# Changing a nanobody against a bacterial methyltransferase domain-containing protein

The target is a bacterial methyltransferase domain-containing protein: MLYDPWLDRWLPLLTQQYSGELVLDIGCGHGDDLRTLARAGFRVMGFDRSAVAVALARRRVPGARIEHTDFRERFAVGVPSLGVVVASLSLHYYPWEETLALVAKIRSALRPGGLLLCRLNSTTDRHFGAGRGDEIEPNLFLIDGHPKRFFDEESVSALFSKGWKTLSIQQLHTRKYLRQKALWEVVLERSAN

The starting nanobody, numbered sequentially along its chain, is: QVQLQESGGGLVQAGGSLRLSCAASGSISGLTAMDWDRQAPGKQRELVATITSEGSIKYADSVKGRFTISRDNAKNTVYLQMNSLKPEDTAVYYCNAKVRRTETLVFDYWGQGTQVTVSS

Computed backbone of the complex, before any changes:
């Protein structure tokens, strides 16, 4: 997968208003986003369930605290108060109720005024599996043995229905192996209370 | 979903005019604003003009007096009339629609863009 530097557009806001804050990348993969944030001066943490990904990310971002963990379980034991959470294509593996619970935990971990920057699979994605495989609940498909949820306007609205202030919610297309991937880019500020 | 289709771009000589159109379709209830943005090669996208559902209009300083945004509510279409075009107006022009879906969530939808090239 080619690296998509999607956070570059957000760096001016982040460096102006969130400089030096603690950032968590949920599903950090090989650490591309973590490295972007670390180079911009943030204290960075990353969670990933792949031991191989964690090992690579630790080498690429040696100043980051990177944990090999299931972030649902990790949130249960508590995380430090966060200024920023990044979740790029990492919230789509779960049944709906668990997805809602995870977003609630993310919100609780953010300080008031903290930011969530996430990307979600879109139901309009015809090349990367939307509507393919066995549908195990609405918009959640079993693809190559793995659950993968796709989001439409209604599910994005439901997922973030309370406690957020919109900075940006948009559907984007990006290239992946010469084919377009359709995704939602969602940037939200945690409201007070 | 909202789909936006821009049209009206092209090649024009400096001092000339073009009219861009952006037709909105799909689930457009909750529309709060439509914008024209532009992006020249190697530069960041910039707001050119906005029109709100209440009719408020704003322009970038670089286009004031030369560009006019308007809306046809019956056709769900916004227009950008571009007069006195300069080579520095050369860019891909994008339509954006802002749609409120909840009390707190506003979705942005973007068109694919239309090229405007102004030759000297």
């Amino acid at each position: 997968m080619l690296y998509d530097p999607w956070l570059d557009r957000w760096l001016p806001l982040l460096t102006q208003q969130y400089s030096g804050e603690l950032v968590l990348d949920i599903g950090c993969g090989h650490g591309d986003d973590l490295r972007t944030l670390a180079r911009a001066g943030f204290r960075v943490m990353g969670f990933d369930r792949s031991a191989v990904a964690v090992a690579l990310a630790r080498r690429r971002v040696p100043g980051a605290r990177i944990e090999h963990t299931d972030f649902r379980e990790r949130f249960a034991v508590g995380v430090p108060s966060l200024g920023v959470v990044v979740a790029s294509l990492s919230l789509h593996y779960y049944p709906w109720e668990e997805t809602l619970a995870l977003v609630a935990k993310i919100r609780s971990a953010l300080r008031p005024g903290g930011l969530l920057l996430c990307r979600l699979n879109s139901t309009t994605d015809r090349h990367f599996g939307a509507g393919r495989g066995d549908e195990i609940e609405p918009n959640l498909f079993l693809i190559d043995g793995h659950p993968k949820r796709f989001f439409d306007e209604e599910s994005v609205s439901a997922l973030f229905s309370k406690g957020w202030k919109t900075l940006s919610i948009q559907q984007l297309h990006t290239r992946k192996y010469l084919r377009q991937k359709a995704l939602w880019e969602v940037v939200l500020e945690r409201s007070a209370n | 979903q909202v789909q936006l289709q821009e049209s009206g771009g092209g090649l024009v000589q400096a001092g000339g005019s073009l009219r861009l159109s952006c037709a909105a379709s799909g689930s457009i209830s909750g529309l709060t604003a439509m914008d024209w943005d532009r992006q020249a090669p190697g530069k960041q996208r910039e707001l050119v003009a906005t029109i709100t559902s209440e009719g408020s209009i704003k322009y970038a300083d670089s286009v004031k007096g030369r560009f006019t945004i308007s809306r046809d509510n019956a056709k769900n279409t916004v227009y950008l009339q571009m007069n006195s075009l300069k080579p520095e107006d050369t860019a891909v022009y994008y339509c954006n629609a802002k749609v409120r879906r909840t009390e707190t969530l506003v979705f942005d939808y973007w068109g694919q863009g239309t090229q405007v090239t102004v030759s000297s």

Every structure and binding effect here is inferred by computation, and none has been observed in an experiment.

## F107L

Is the F107L variant worth pursuing? No, it is predicted to bind far worse. The binder's Phe107, in CDR3, lies between the target's helix residues Glu153 and Val156 and its strand residues Ile169 and Trp184. Leucine is also hydrophobic but lacks the broad, flat ring, so it probably fills this space poorly. The variant cannot be placed reliably on the target, and the starting sequence remains the working design.

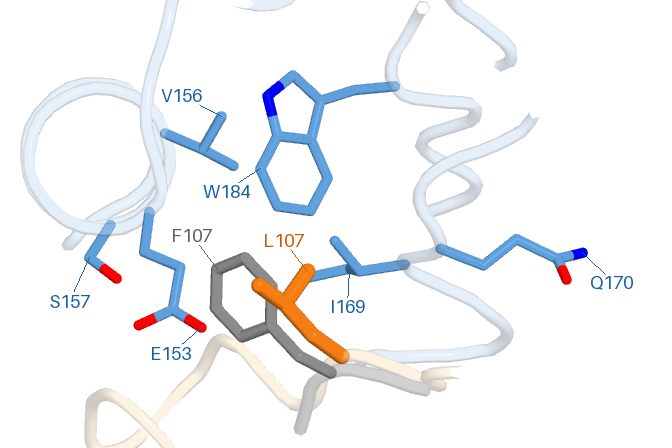
F107L is overlaid on the earlier pose near Val156, Ile169 and Trp184, with the old side chain gray, the new one orange and target residues blue. Only one of the repeated predictions is pictured each time, with dashes for its possible hydrogen bonds; the description keeps to bonds found in a majority of the models.

## V106T and F107L

Do V106T and F107L together weaken or strengthen the grip? They weaken it greatly in the prediction, leaving no dependable pose. The binder's Val106 hydrogen-bonds to the target's Thr166 through its backbone, which threonine could also do. Since F107L alone is just as damaging, we learn only that V106T does not rescue it.

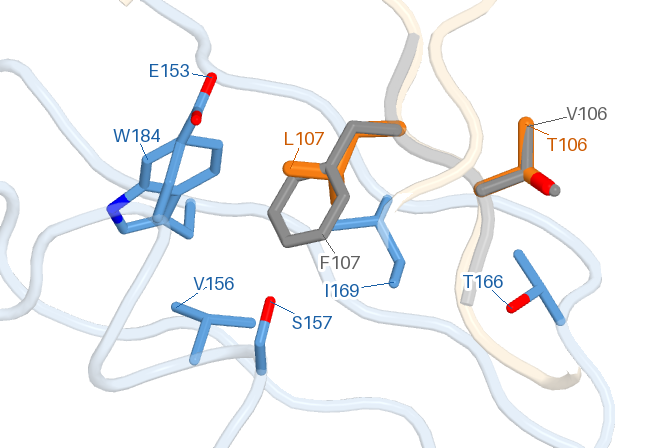
F107L and V106T are overlaid on the earlier pose near the target's Val156, Thr166 and Ile169.

## R101Y, T104V and F107Y

Should we prioritize the variant with R101Y, T104V and F107Y? No, predicted binding falls steeply, and its placement is uncertain. In CDR3, Arg101 gives up a salt bridge with the target's Glu153, while Thr104, whose backbone bonds to the target's Thr166, loses its hydroxyl. Tyr107 keeps a ring but brings a polar group into a largely hydrophobic site. Any of these could contribute.

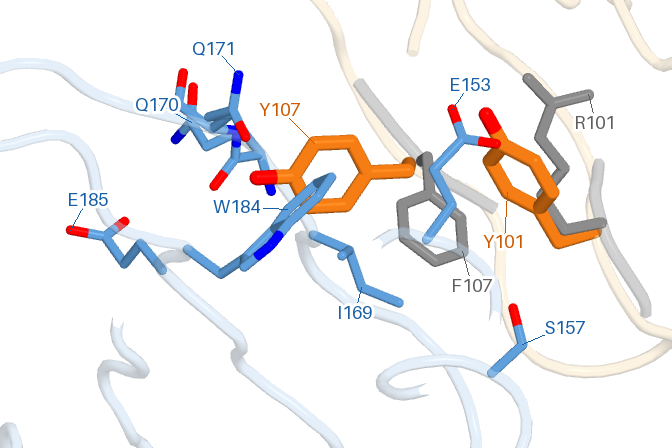
F107Y and R101Y are overlaid on the earlier pose near the target's Glu153, Ile169 and Trp184.

## T104A

Would the binder bind better or worse after T104A? Neither, it is expected to be similar. Alanine keeps the backbone hydrogen bond to the target's Thr166 and adds a link between the two backbones there. The threonine side chain thus seems dispensable, but with no clear gain the working design keeps it.

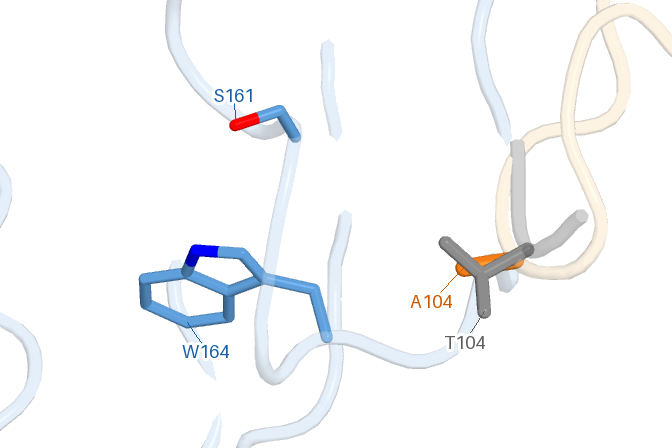
T104A is shown beside the target's Ser161 and Trp164.

## T102P, L105Y and F107N

Is the interaction likely to be reinforced by T102P, L105Y and F107N? No, it is predicted to be badly undermined, with no trustworthy pose. The binder's Thr102 only grazes the target's Ser157, but proline restricts the loop's backbone. Leu105 rests against the target's Ser157, Phe160 and Ile169, where tyrosine may be too bulky, and asparagine removes the hydrophobic ring at 107. Their effects cannot be separated.

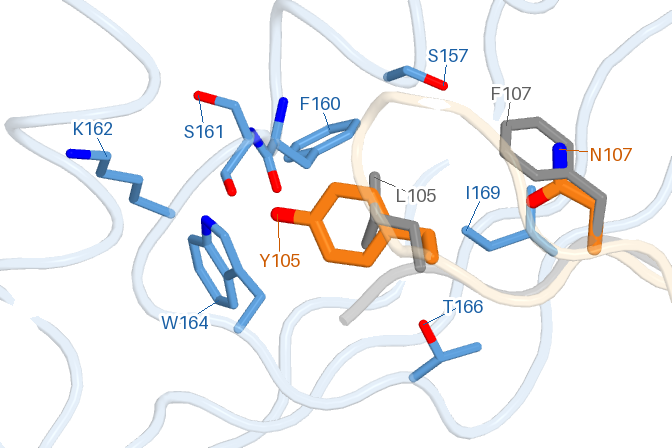
L105Y and F107N are overlaid on the earlier pose near the target's Ser157, Phe160 and Ile169.

## D108N

Does the D108N variant bind less or more avidly than the working design? More avidly, by prediction. The binder's Asp108, in CDR3, pairs backbone to backbone with the target's strand at Ile169. Asparagine extends that pairing to Gln171, lies against Gln170 and bonds to the Ile169 backbone through its side chain. Its amide can donate a hydrogen bond where a carboxylate cannot, which may explain the closer fit.

The binder's Leu105 and Tyr109 also gain contact with the target's Thr166 and Gln171, respectively, although Val106 loses its bond to Thr166. D108N enters the working design.

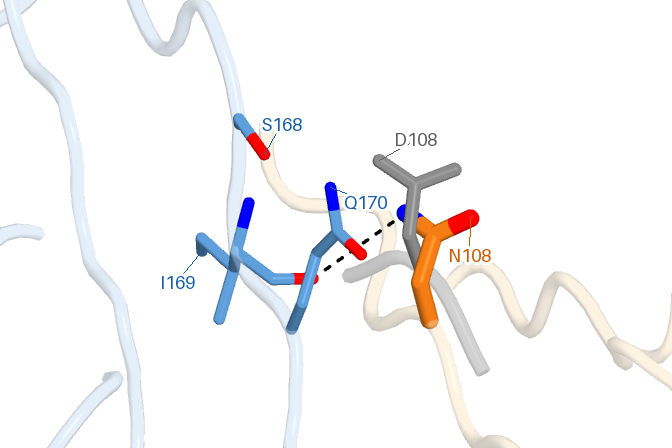
D108N is shown beside the target's Ser168, Ile169 and Gln170.

## F107R

Is F107R worth pursuing? No, its predicted binding is far worse. Arginine might seem a natural partner for the target's Glu153, but the binder's Phe107 also touches Val156, Ile169 and Trp184. Burying a charge among them is probably costly, and no convincing pose emerges.

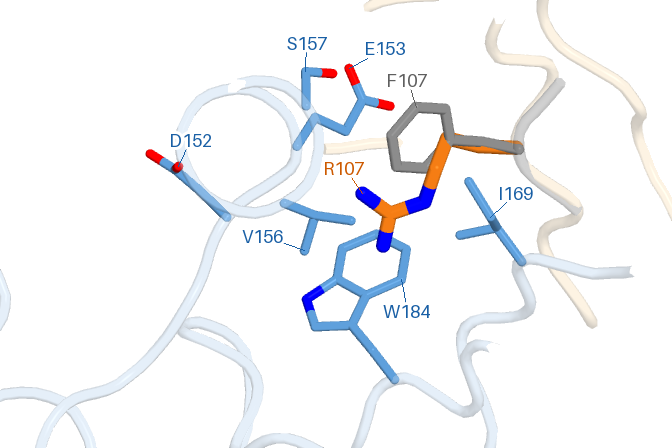
F107R is overlaid on the earlier pose near the target's Glu153, Val156 and Trp184.

## R101T, F107A and Y109W

Do R101T, F107A and Y109W loosen or tighten the grip? They loosen it severely in the model, which finds no settled placement. Threonine cannot make the salt bridge, and alanine leaves most of the ring's space empty. Tryptophan replaces CDR3's Tyr109, which hydrogen-bonds to the target's Glu153 and touches Gln171 and Trp184. Neighboring supports change together, so none can be blamed alone.

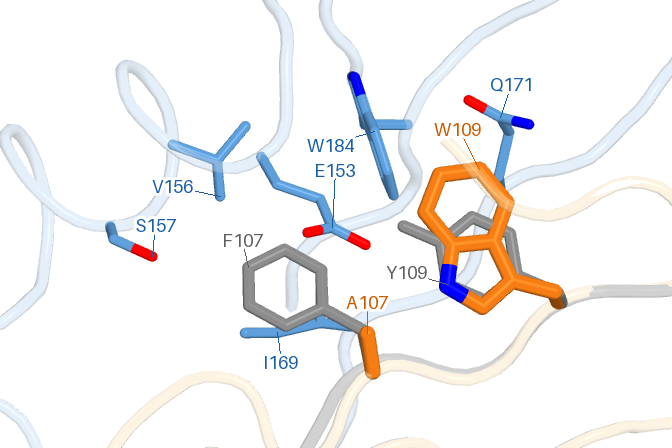
F107A and Y109W are overlaid on the earlier pose near the target's Glu153, Gln171 and Trp184.

## R101H and Y109F

Should R101H with Y109F be a priority? No, predicted binding falls. His101 hydrogen-bonds to the target's Glu153 and Ser157 but makes no salt bridge. Phe109, lacking the hydroxyl, loses the hydrogen bond to Glu153 and the contacts with Gln171 and Trp184. The binder's Asn108 also loses its side-chain contacts, while Thr104 and Val106 gain bonds around the target's Thr166. These gains apparently cannot offset the losses.

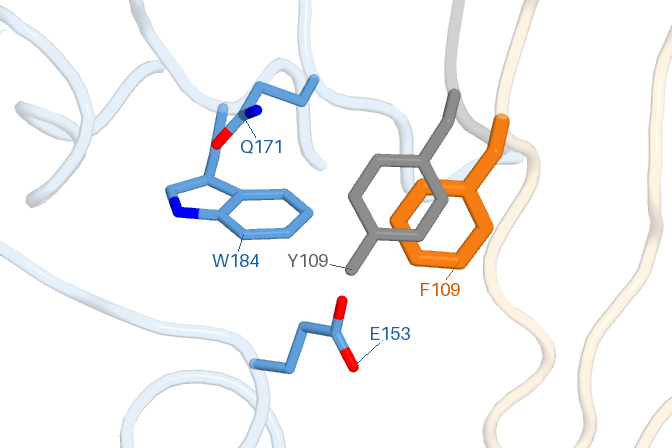
Y109F is shown beside the target's Glu153, Gln171 and Trp184.

## R101S and T104W

Would binding be better or worse after R101S and T104W? Much worse, according to the prediction. The binder's Trp104 spreads over the target from Ser161 to Trp164, where threonine made little contact. However, Ser101 bonds to the target's Ser157 and leaves Glu153, and Asn108 loses part of its hold on the strand. The added surface seems a poor trade for these polar links, though tryptophan could itself be shifting the loop.

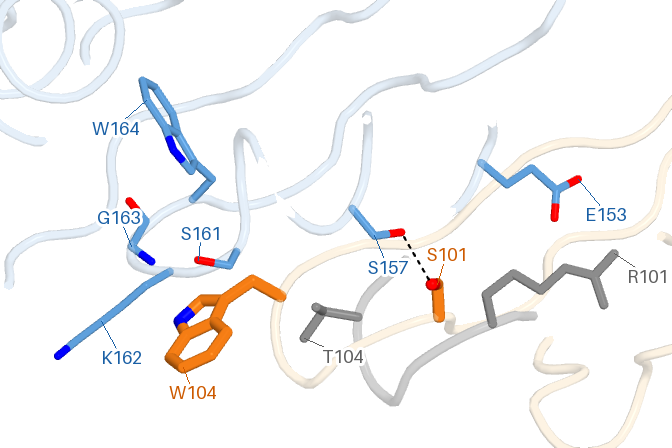
T104W and R101S are shown with the target's Glu153, Ser157, Ser161 and Trp164.

## F107T and Y109Q

Are F107T and Y109Q likely to reinforce the interaction? No, they are predicted to undermine it heavily, and the pose becomes unreliable. Both aromatic rings touching the target's Trp184 give way to smaller polar side chains, which probably cannot cover that surface.

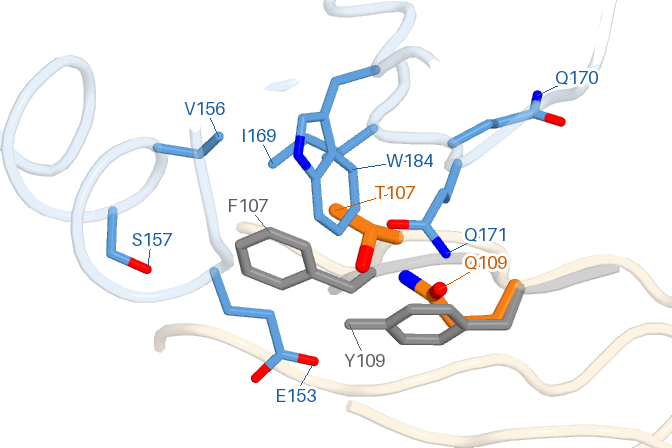
F107T and Y109Q are overlaid on the earlier pose near the target's Glu153, Ile169 and Trp184.

## I57T and L105Q

Does the variant with I57T and L105Q bind less or more avidly? It is predicted to bind more avidly. Position 57, in CDR2, has no stable target contact before or after. Gln105 gives up leucine's contacts with the target's Ser161 and Thr166, but stays against Ser157 and Ile169 and hydrogen-bonds to both the side chain and backbone of Ser157.

In the binder's framework, Trp110 gains backbone pairing with the target's Gln171, and Gln112 reaches His173. The glutamine at 105 is the more obvious explanation, though neither change is tested alone. Both join the working design.

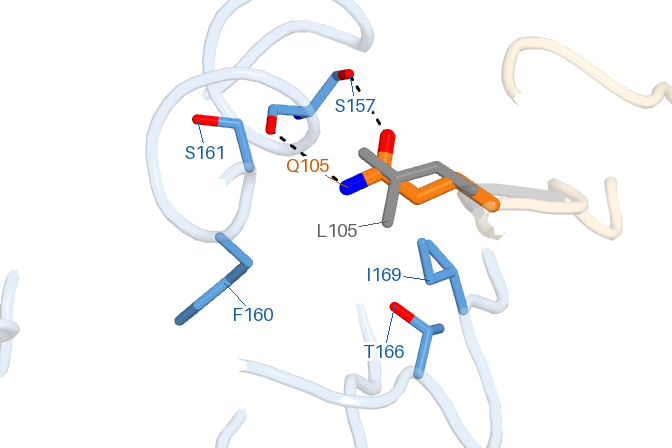
L105Q is shown beside the target's Ser157, Phe160 and Ile169.

## Y109K

Is the Y109K variant worth taking further? No, it is predicted to bind worse. Lysine retains tyrosine's contacts with the target's Gln171 and Trp184, forms a salt bridge with Glu153 and hydrogen-bonds to Gln171. That looks attractive, so the new contacts do not explain the result. The binder's Arg101 does lose some contact with Glu153, suggesting that the positive side chains compete, and a flexible lysine may replace a rigid ring poorly.

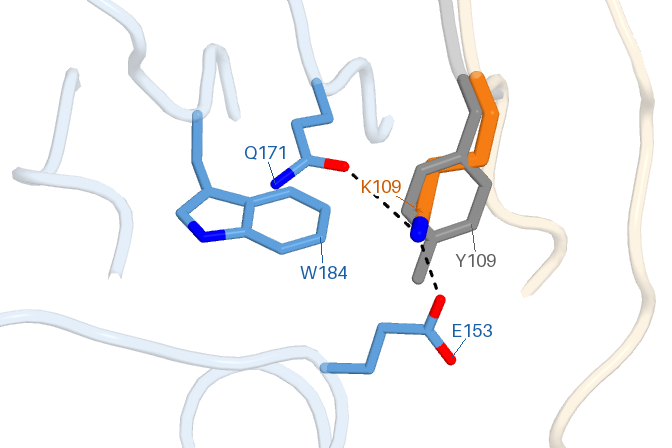
Y109K is shown beside the target's Glu153, Gln171 and Trp184.

## R101H, T104Y and Y109L

Do R101H, T104Y and Y109L weaken or strengthen the hold? The computed hold is far weaker, with no credible pose. Histidine and leucine remove the charge and the hydroxyl that engage the target's Glu153, while tyrosine adds bulk near Thr166. Phe107 is still present, so its ring alone appears insufficient.

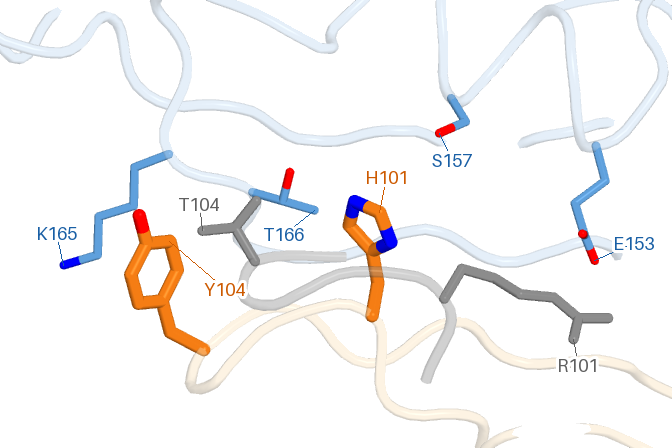
T104Y and R101H are overlaid on the earlier pose near the target's Glu153, Ser157 and Thr166.

## V99L, T104R and Q105M

Should we prioritize V99L, T104R and Q105M? Yes, predicted binding rises. Position 99, in CDR3, makes no lasting target contact with either residue. Where Thr104 only brushed the target's Thr166, Arg104 bonds to it through its own backbone and extends its side chain to the backbone of Ser161, in a target loop.

Met105 gives up glutamine's hydrogen bonds but lies against the target's Ser157, Phe160, Thr166 and Ile169. A long, unbranched side chain plausibly suits this space between helix and strand. The credit belongs to the group, and all three changes enter the working design.

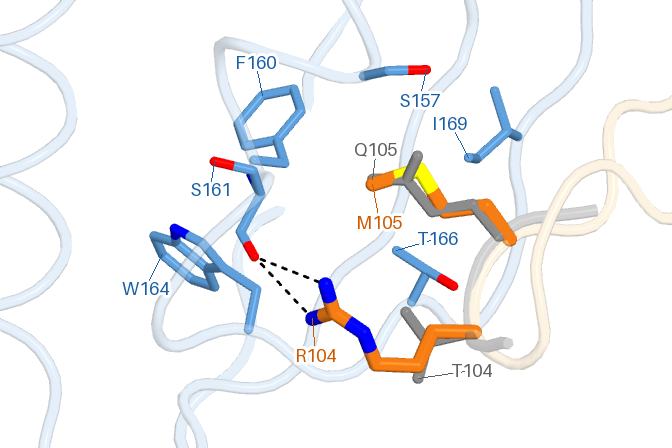
Q105M and T104R are shown with the target's Phe160, Ser161, Thr166 and Ile169.

## T32I, M105L and N108D

Would the binder do better or worse with T32I, M105L and N108D? Worse binding is expected. Position 32, in CDR1, has no persistent target contact either way. Leu105 touches only the target's Ser157, losing methionine's reach to Phe160, Thr166 and Ile169. Asp108 keeps asparagine's strand pairing and contact with Gln170, so the visible loss is mainly at 105, although the earlier D108N result suggests that restoring the charge may also cost something.

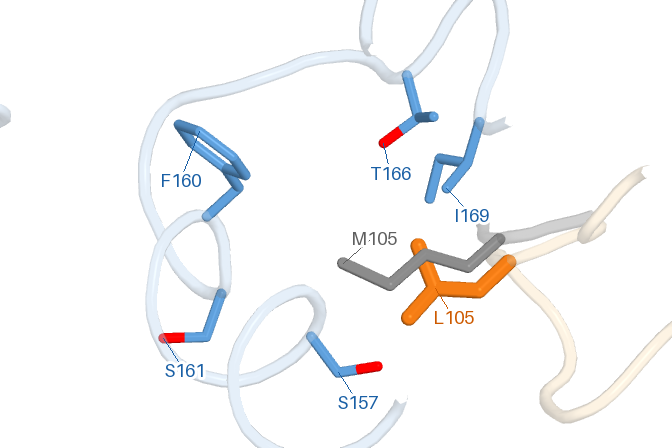
M105L is shown beside the target's Ser157, Phe160 and Thr166.

## R104K, M105V and Y109R

Is the interaction likely to be reinforced by R104K, M105V and Y109R? No, it is predicted to suffer greatly, and the binder cannot be positioned with confidence. Lysine may not reproduce arginine's bond to the target's Ser161, valine is probably too short to span helix and strand, and Arg109 puts another positive charge near Arg101. The individual effects remain unresolved.

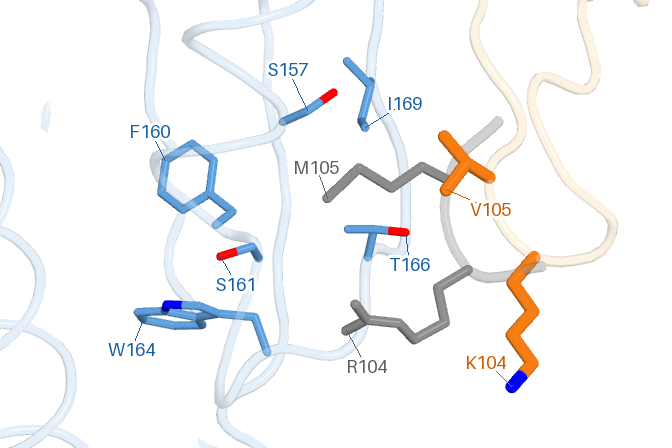
M105V and R104K are overlaid on the earlier pose near the target's Phe160, Ser161 and Thr166.

## What the predictions favor

The best design carries I57T, V99L, T104R, L105M and D108N. It has a confidently modelled interface and is predicted to bind far better than the start.

Its sequence is: QVQLQESGGGLVQAGGSLRLSCAASGSISGLTAMDWDRQAPGKQRELVATITSEGSTKYADSVKGRFTISRDNAKNTVYLQMNSLKPEDTAVYYCNAKLRRTERMVFNYWGQGTQVTVSS

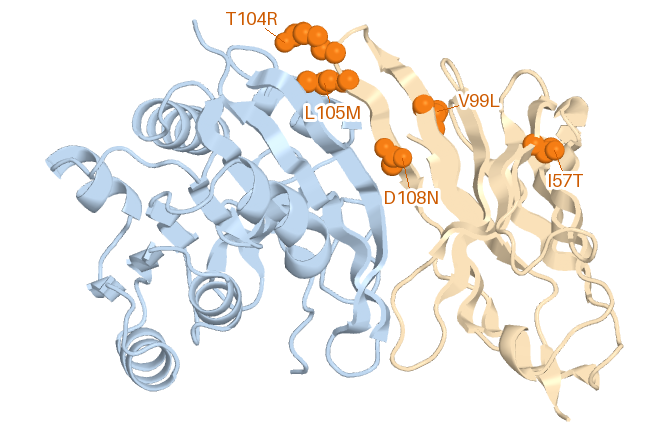
The final complex is shown with the target pale blue, the binder pale orange and the side chains that differ from the start as orange spheres.

The predictions favor a CDR3 that lies between the target's helix and strands, with Phe107 against Val156, Ile169 and Trp184. Every variant replacing it fares far worse, including those with leucine or arginine as the only change. The target's Glu153 appears best served by the binder's Arg101 salt bridge and Tyr109 hydroxyl, although Arg101 is never changed alone.

Along the target's strand from Ile169 to His173, the predictions favor backbone pairing through a neutral Asn108, continued by framework Trp110. Position 105 seems to suit a long, flexible side chain, either glutamine bonding to the target's Ser157 or methionine reaching Phe160 and Thr166. Position 104 tolerates alanine, and the best design has arginine there, reaching the target's Ser161.

The changes to avoid are those that replace Phe107, strip the charge from 101 or trade Tyr109 for a positive residue, even when the trade offers a new salt bridge.